# Side-chain changes in an antibody against PTS galactitol transporter subunit IIB

On PTS galactitol transporter subunit IIB, this antibody Fv covered a surface of helices, short stretches of strand and connecting loops, where hydrophobic side chains lay among polar and charged ones.

Target sequence: MKTIIVACGGGIATSATTATKINGRLDDMGLSGKAKAEAVDIKSLDMFMNTADLYVSVTPMARGQQEYPIPTVSGIPFLTGIGADQAMQQIVELLKLK

Starting Fv: VH: QVQLVQSGAEVKKPGASVKVSCKGSGYTFTYTEIHWVRQAPGQRLEWIGEIFPLTGKTKYNQKFKGRVTLTVDISASTAYMELSSLRSEDTAVYYCARLEFEHYWYQIFAIWGQGTLVTVSS VL: DVVMTQSPLSLPVTPGEPASISCRSSQSLDTDYGYTNLNWYLQKPGQSPQLLIYGVPYLDSGVPDRFSGSGSGTDFTLKISRVEAEDVGVYYCMQMTRYPPTFGQGTKVEIK

A model of the two together, with the target as the first chain:
């Protein structure tokens, strides 16, 4: 089971919405048994870096490029509704779910 | 190099349909959304819709819903836009563009096709 | 849909002088998660649009630094510090903060 963590500087509600959309797409793709997205508080992000397999970032605490020890993708497409299918496929590829 | 190459200009009568092709090369076509945008003479650019080649999933601007169909041929690395029930106000240059991410977060259209002029004359 | 309004629509300029183009949106392009995606394109005569500024204020790769973008909320500005002959064309702002993507009317920049 791969773990996807989602965090947003704007609050837990945004990351929870994003996580729900990712999990819904995993289910539609028949992948709910292979990966799960969970919203975490941005202030707790570092505590999850050793156990998570991928980070979906909506807004990092510092704007600009950041490097994390796990693969990181933008969660913005799930909030704008633009490019969400492309973003979801990137997640699937990075986690090697198919 | 990454490029999008579109089919040639078309002249159509009102009520007809047109199908414009957009062939991608130099990148993995299957995993990158293609968006379509048009520009009528002297008018602003107008977003038509998008397609994700791997799944064939589409989204359309409400203005064109029911008249536009976006498809792909993955084996030919080609996207198609078909617009039916043509009117004179559909005379425009039609562009395809790739959805890209700049600096991780910013969704942009950096690579565009050369444009296809569709003329609808009565 | 978010309506994008540009001003002026026509901008005759003398080479070497500055130029400024305004873009206003019908709703704020800022979000509570820190994402603002206002872009600027130049369409030179006979060409497809080319990206200049993305996610204001960032310059696209290879774009001269005489171009700059600024703004937030509903008000955005593109500036050219010294206009050159190659800068002629129609400039468009475009937002991708909110679905669907929408463009301004364009500002035609010409050399007088």
């Amino acid at each position: 089971m791969k773990t996807i963590i989602v965090a947003c500087g704007g609050g837990i509600a945004t990351s929870a919405t994003t996580a729900t959309k990712i999990n819904g797409r995993l289910d539609d793709m028949g992948l709910s048994g292979k990966a799960k997205a969970e919203a975490v508080d941005i202030k707790s992000l570092d505590m999850f870096m050793n156990t998570a397999d991928l980070y979906v970032s909506v807004t990092p605490m510092a704007r600009g490029q950041q490097e994390y020890p796990i693969p990181t993708v933008s969660g913005i497409p799930f909030l704008t509704g633009i490019g969400a299918d492309q973003a979801m496929q990137q997640i699937v590829e990075l986690l090697k779910l198919k | 190099q990454v490029q999008l190459v579109q089919s040639g200009a078309e002249v159509k009568k009102p009520g007809a349909s047109v199908k414009v092709s957009c062939k991608g090369s130099g990148y993995t076509f299957t995993y990158t959304e293609i968006h379509w945008v048009r520009q009528a003479p002297g008018q602003r650019l107008e977003w038509i819709g998008e397609i994700f080649p791997l799944t064939g999933k589409t989204k359309y601007n409400q203005k064109f819903k029911g008249r536009v169909t976006l498809t792909v041929d993955i084996s030919a690395s080609t996207a198609y836009m078909e617009l039916s029930s043509l009117r004179s106000e559909d005379t425009a240059v039609y562009y395809c563009a790739r959805l890209e991410f700049e600096h991780y977060w910013y969704q942009i259209f950096a690579i565009w096709g050369q444009g296809t002029l569709v003329t609808v004359s009565s | 849909d978010v309506v994008m309004t540009q001003s002026p629509l026509s901008l005759p300029v003398t080479p070497g002088e500055p130029a400024s183009i305004s873009c206003r949106s019908s709703q704020s392009l800022d979000t509570d998660y820190g994402y603002t995606n206002l872009n600027w394109y130049l369409q030179k005569p006979g060409q497809s649009p080319q990206l200049l500024i993305y996610g204001v204020p960032y310059l696209d790769s290879g774009v001269p630094d005489r171009f700059s973008g600024s703004g937030s909320g509903t008000d955005f500005t593109l500036k050219i510090s010294r206009v050159e002959a190659e800068d002629v064309g129609v400039y468009y702002c475009m937002q991708m903060t909110r679905y669907p993507p929408t463009f301004g009317q364009g500002t035609k920049v010409e050399i007088k």

At the start, VH CDR-H1 and CDR-H2 faced the target helix bearing Asp85, Gln86 and Gln89. CDR-H3 reached target Pro60 and Val73, while the VL loops covered target Ile76, Leu79 and Ile82. Numbering is sequential along each chain, with no antibody scheme applied.

Structures and outcomes alike were computed by modelling and comparing interfaces, and none was measured. Each variant was compared with the current lead, initially the starting Fv.

## VL Y33E

The model suggested that VL Y33E left affinity about where it was. In CDR-L1, tyrosine had rested against target Thr14, Val58, Ile76 and Leu79. Glutamate lost Ile76 but reached Cys8 and hydrogen-bonded to Thr14, perhaps an even trade. The change was not kept.

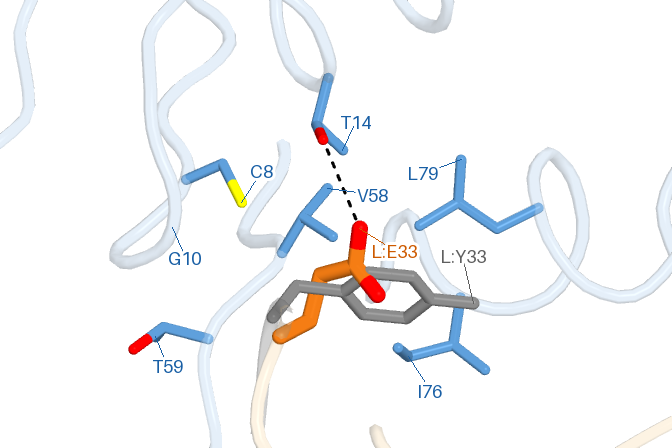
VL Y33E near target Thr14, Val58 and Leu79, with the old side chain gray, the new one orange and target residues blue. Here and below, any dashes link polar atoms that lie close in one sampled model; the text counts only contacts that most of the models share.

## VH T32S and VH E33H

Within CDR-H1, VH T32S and E33H had a neutral predicted influence on binding. Serine, like threonine, only grazed target Gln86. Histidine removed a negative charge beside target Asp85 and added a hydrogen bond to the Gln86 backbone. These attractive contacts brought no net gain, and the lead stood.

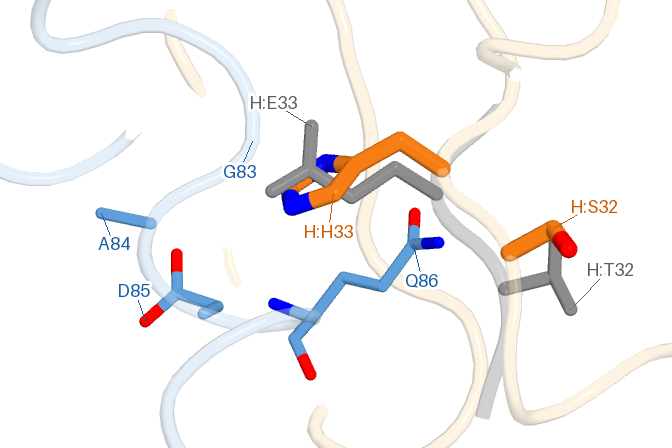
VH T32S and E33H beside target Gly83, Asp85 and Gln86.

## VH Y104L and VL Y33R

Here VH Y104L with VL Y33R lowered predicted binding, and the pair was set aside. Leucine broadened a CDR-H3 contact from target Val73 to include Thr72 and Ser74. Arginine hydrogen-bonded to target Thr14 but abandoned Val58, Ile76 and Leu79. Uncovering that hydrophobic patch was a plausible cost.

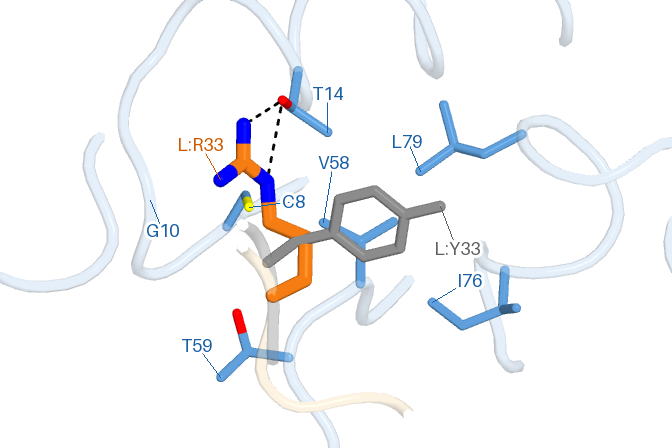
VL Y33R near target Thr14, Val58, Ile76 and Leu79.

## VH Y31S and VH Y104L

For VH Y31S with Y104L, the predicted effect on binding was favorable. In CDR-H1, serine gave up tyrosine's contact with target Gln89, while leucine again lay along the target strand from Thr72 to Ser74. VH Trp105 also gained a hydrogen bond to the target Ser57 backbone. Better strand coverage may have helped, though neither change was tested alone. This variant became the current lead.

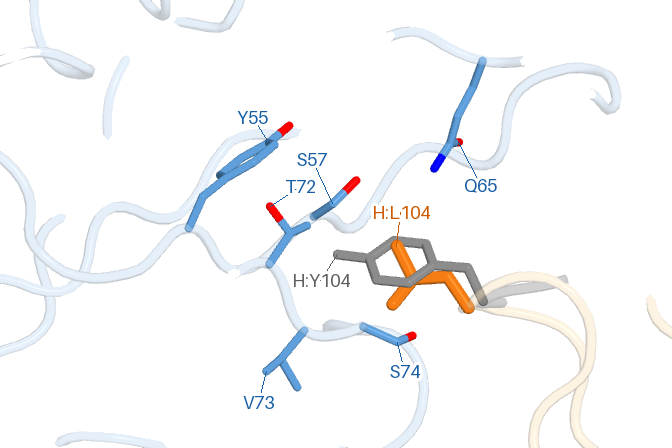
VH Y104L beside target Thr72, Val73 and Ser74.

## VH Y106Q

When VH Y106Q was introduced into the current lead, modelled binding held steady. This CDR-H3 tyrosine had only brushed target Pro60, and glutamine found no lasting partner, so there was probably little to lose. Tyrosine stayed.

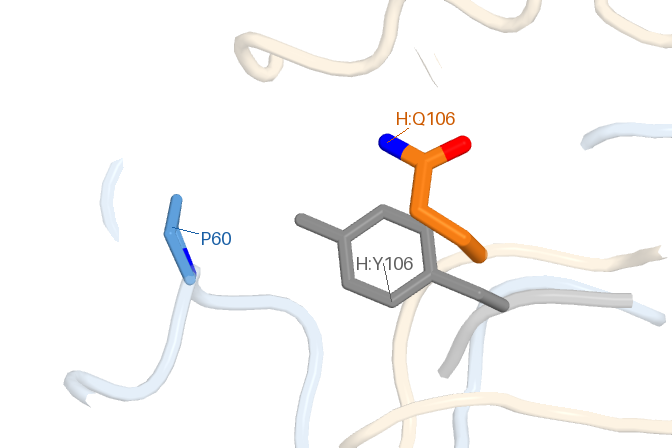
VH Y106Q near target Pro60.

## VH T32Y

The model suggested that VH T32Y left affinity higher than before. Both side chains touched target Gln86 from CDR-H1, and the gains appeared in CDR-H3. VH Leu99 formed a backbone hydrogen bond to target Gln86, while VH Phe101 and Trp105 reached target Ser74 and Gln66, respectively. The larger ring may have helped seat the neighboring loop. The change was carried forward.

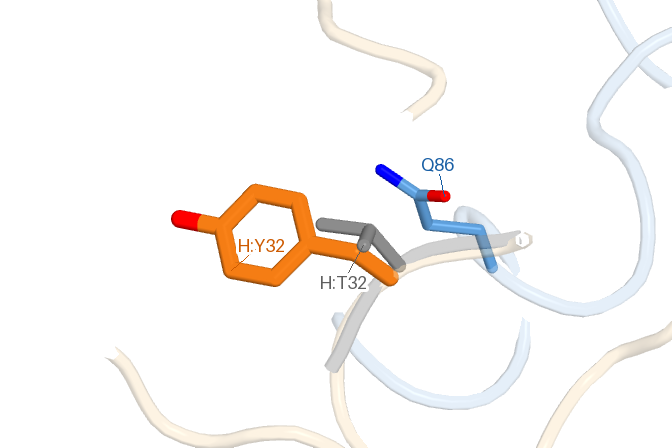
VH T32Y beside target Gln86.

## VH L54Y and VH Y106L

Within the binding loops, VH L54Y and Y106L were predicted to disfavor binding. The new CDR-H2 tyrosine met target Gln89 just as leucine had. VH Leu106 lost the old ring's contact with target Pro60, and nearby VH Leu104 slipped off target Val73 and Ser74, suggesting a disturbed CDR-H3. Neither change was kept.

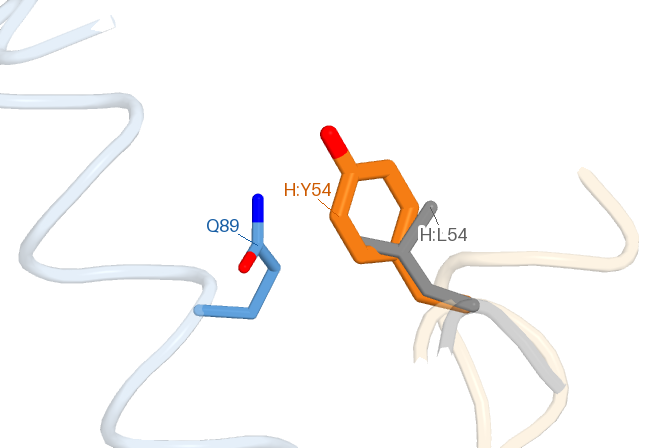
VH L54Y beside target Gln89.

## VH W105Y and VH Q107P

Here VH W105Y with Q107P kept predicted binding steady. In CDR-H3, tyrosine lacked tryptophan's reach to target Met61 and Gln66, but still covered Ser57, Thr59, Pro60 and Ile76, hydrogen-bonding to Ser57 and the Thr59 backbone. Proline stayed against target Ile82 without glutamine's hydrogen bond to its backbone. Another polar aromatic apparently could do much of tryptophan's work. The lead was unchanged.

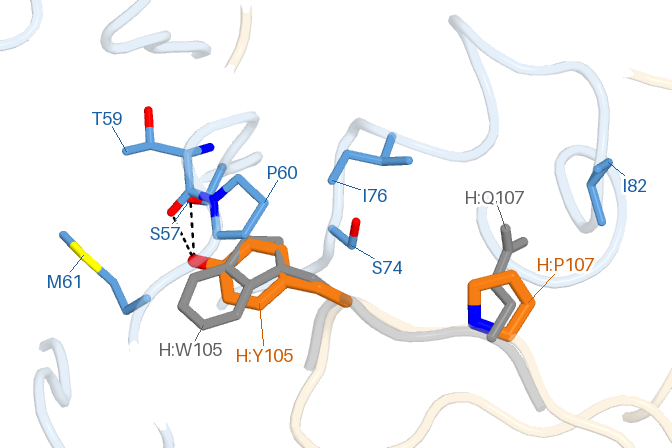
VH W105Y and Q107P with target Ser57, Pro60, Ile76 and Ile82.

## VH E33H and VL Y33M

For VH E33H with VL Y33M, the computed effect on binding was neutral, and neither was adopted. Histidine again added contact with target Asp85 and a bond to the Gln86 backbone. Methionine lost target Thr14 and Ile76 but retained Val58 and Leu79, as glutamate had earlier. Partial coverage of that patch seemed sufficient.

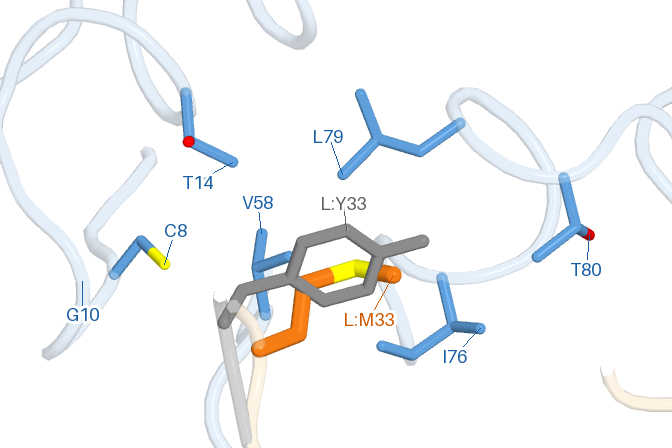
VL Y33M near target Val58, Ile76 and Leu79.

## VH H103P

When VH H103P was placed in the current lead, predicted binding held steady. Histidine in CDR-H3 had leaned on target Arg63 and hydrogen-bonded to it, whereas proline only skimmed Met61 and Arg63. VH Phe101 exchanged target Ser74 for Gly83 and Ala87, possibly compensating. Histidine was retained.

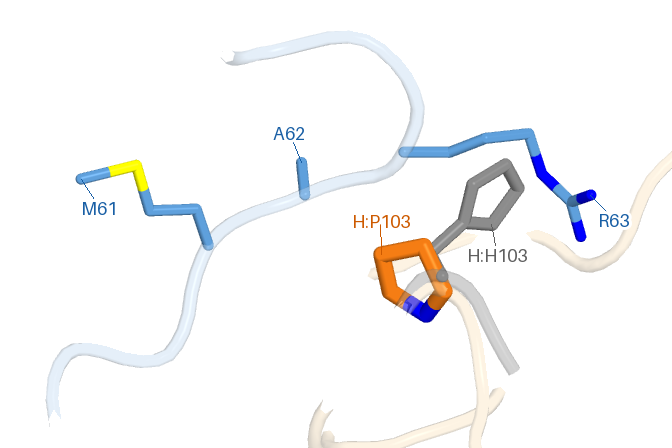
VH H103P beside target Met61, Ala62 and Arg63.

## VH H103T and VL Y33D

The model suggested that VH H103T with VL Y33D left affinity lower, so both were dropped. Threonine lost target Arg63, and aspartate held only target Thr14. VH Trp105 also lost its hydrogen bonds to target Ser57. Since proline had largely released Arg63 without penalty, aspartate was the likelier cause, perhaps too short and polar to cover target Val58 and Leu79.

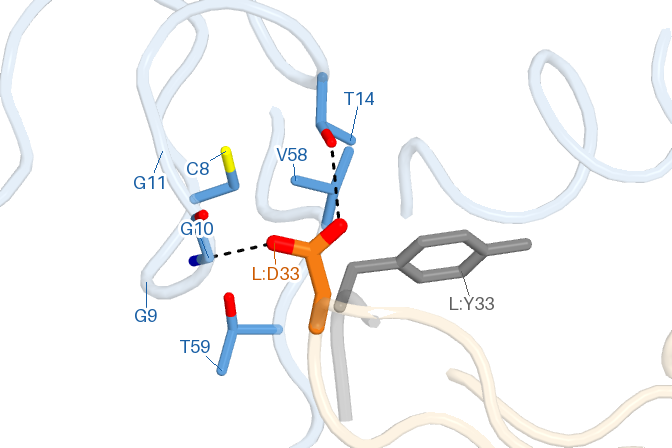
VL Y33D near target Cys8, Thr14 and Val58.

## VH E33Y and VL R98Q

For VH E33Y with VL R98Q, the expected effect on binding was favorable. Tyrosine removed the like charge beside target Asp85, lay against that residue and hydrogen-bonded to its backbone, although VH Lys57 lost its salt bridge there. In CDR-L3, both arginine and glutamate scarcely reached target Ile82.

The contacts pointed toward tyrosine without isolating it. Charge relief alone seemed insufficient, because histidine had offered that too. Both changes entered the current lead.

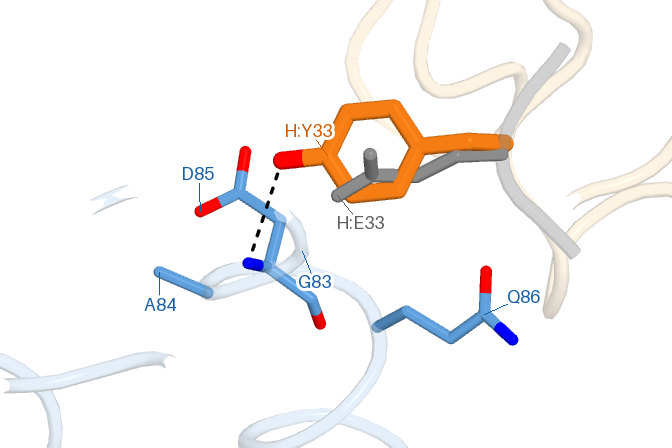
VH E33Y beside target Gly83, Asp85 and Gln86.

## VH Y33F and VL Y35E

Together, VH Y33F and VL Y35E were predicted to disfavor binding strongly. Phenylalanine preserved the ring contacts but, lacking a hydroxyl, lost the bond to the target Asp85 backbone. In CDR-L1, glutamate kept target Pro60 while giving up Ile76 and Thr80. VH Trp105 also lost its bonds to target Ser57. Either change could have driven the decline, and the lead stood.

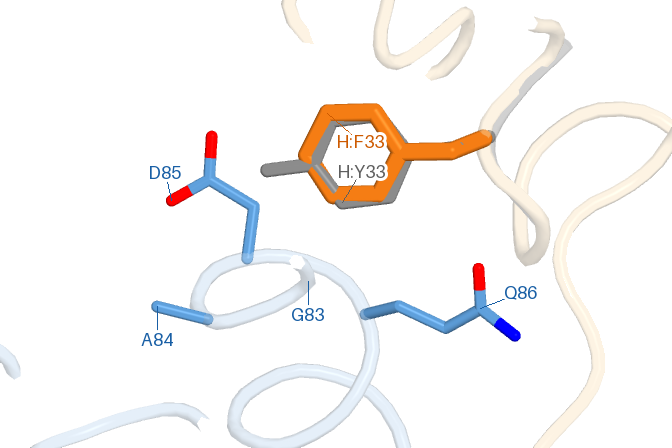
VH Y33F with target Gly83, Asp85 and Gln86.

## VH W105R and VH Y106F

Here VH W105R with Y106F lowered modelled binding. Tryptophan had spanned the target from Ser57 and the Pro60 loop across to Ser74 and Ile76. Arginine managed only Pro60, Ile76 and a bond to the Thr59 backbone, while phenylalanine lost tyrosine's contact with Pro60. A flexible, charged chain probably replaced the broad ring poorly. Neither change was kept.

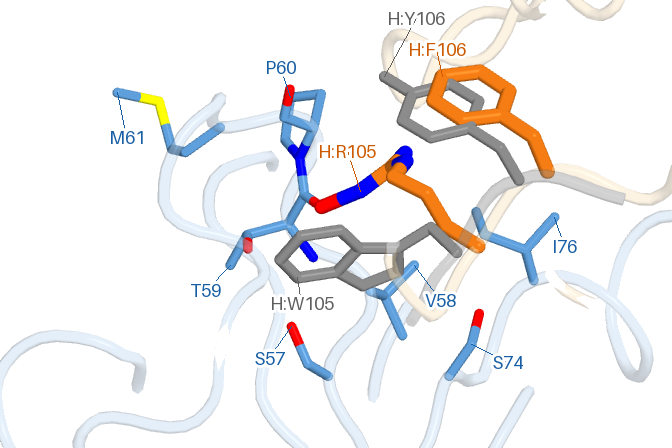
VH W105R and Y106F near target Ser57, Thr59, Pro60 and Ile76.

## VH Y33K and VH Q107I

When VH Y33K and Q107I were introduced, predicted binding declined sharply, and the pair was discarded. Lysine formed a salt bridge with target Asp85 but lost tyrosine's fit against Gly83 and Asp85 and its bond to the Asp85 backbone. Isoleucine touched target Ile82 without glutamine's hydrogen bond. Pairing opposite charges apparently could not repay those combined losses.

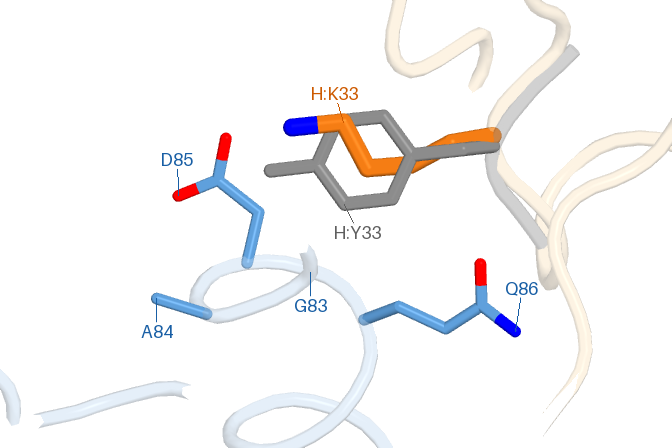
VH Y33K beside target Gly83, Asp85 and Gln86.

## VH W105V and VL Y33F

The model suggested that VH W105V with VL Y33F left affinity lower than before. Valine reached only target Pro60 and Met61, losing the Ser57 hydrogen bonds and most of tryptophan's coverage. Phenylalanine kept target Ile76 and Leu79 but traded Val58 for Thr80. Valine's small size was a likely cost, though both changes may have contributed. The lead was unchanged.

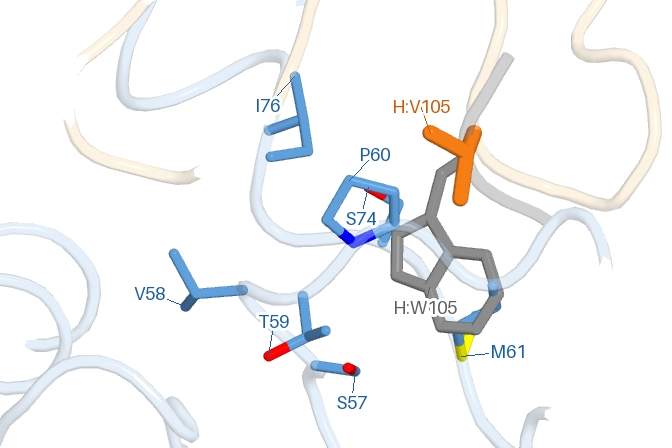
VH W105V near target Ser57, Pro60 and Met61.

## VH Q107M and VL M96Y

Within CDR-H3 and CDR-L3, VH Q107M and VL M96Y were predicted to disfavor binding. Both positions still touched target Ile82, but methionine lacked glutamine's bond to its backbone. Contacts with target Val58 and Val73 and a bond to Ser57 also disappeared, hinting at a wider shift in fit. Neither change was carried forward.

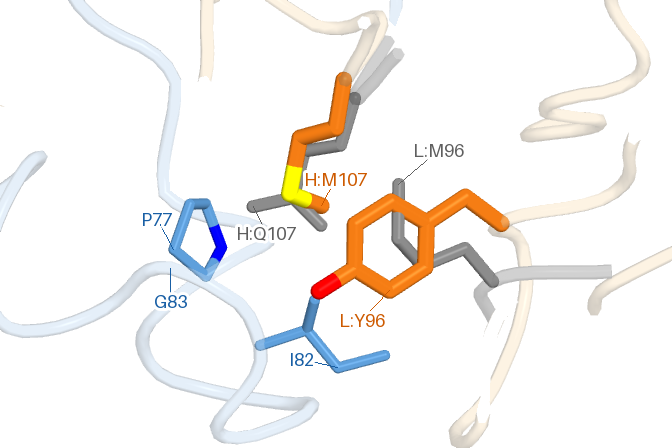
VH Q107M and VL M96Y near target Pro77, Ile82 and Gly83.

## The final design and what the target wants

The best design of the series carried VH Y31S, T32Y, E33Y and Y104L with VL R98Q. Its predicted binding ranked far above that of the starting Fv, and its interface was modelled with confidence.

Final Fv: VH: QVQLVQSGAEVKKPGASVKVSCKGSGYTFTSYYIHWVRQAPGQRLEWIGEIFPLTGKTKYNQKFKGRVTLTVDISASTAYMELSSLRSEDTAVYYCARLEFEHLWYQIFAIWGQGTLVTVSS VL: DVVMTQSPLSLPVTPGEPASISCRSSQSLDTDYGYTNLNWYLQKPGQSPQLLIYGVPYLDSGVPDRFSGSGSGTDFTLKISRVEAEDVGVYYCMQMTQYPPTFGQGTKVEIK

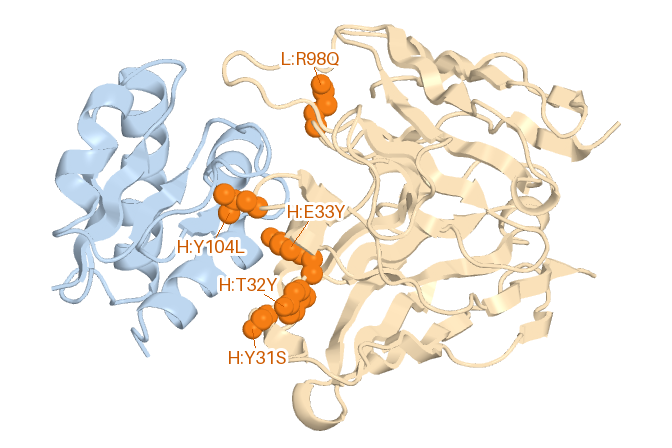
The final complex, with the target pale blue, the binder pale orange and side chains that differ from the start as orange spheres.

Against the target's Asp85 and Gln86 helix, the predictions favored tyrosines at VH 32 and 33, with serine accepted at VH 31. Only VH Tyr32 showed its benefit as a lone change. In CDR-H3, they favored leucine at VH 104 along the target strand and a large aromatic able to hydrogen-bond at VH 105. VH Gln107 secured the target Ile82 backbone, although proline was tolerated there in one pairing, and VH 103 and 106 each accepted a single substitution.

In VL, the predictions favored a side chain at position 33 that reached both target Val58 and Leu79, along with VL Tyr35 over target Ile76 and Thr80, and VL Met96 against target Ile82.

The choices to avoid all came from paired changes, so individual blame remained uncertain. They were lysine or phenylalanine at VH 33, arginine or valine at VH 105, isoleucine or methionine at VH 107, and VH L54Y with Y106L. In VL, they were arginine or aspartate at 33, glutamate at 35 and tyrosine at 96. Overall, the predictions favored broad packing supported by hydrogen bonds over new charges that sacrificed that coverage.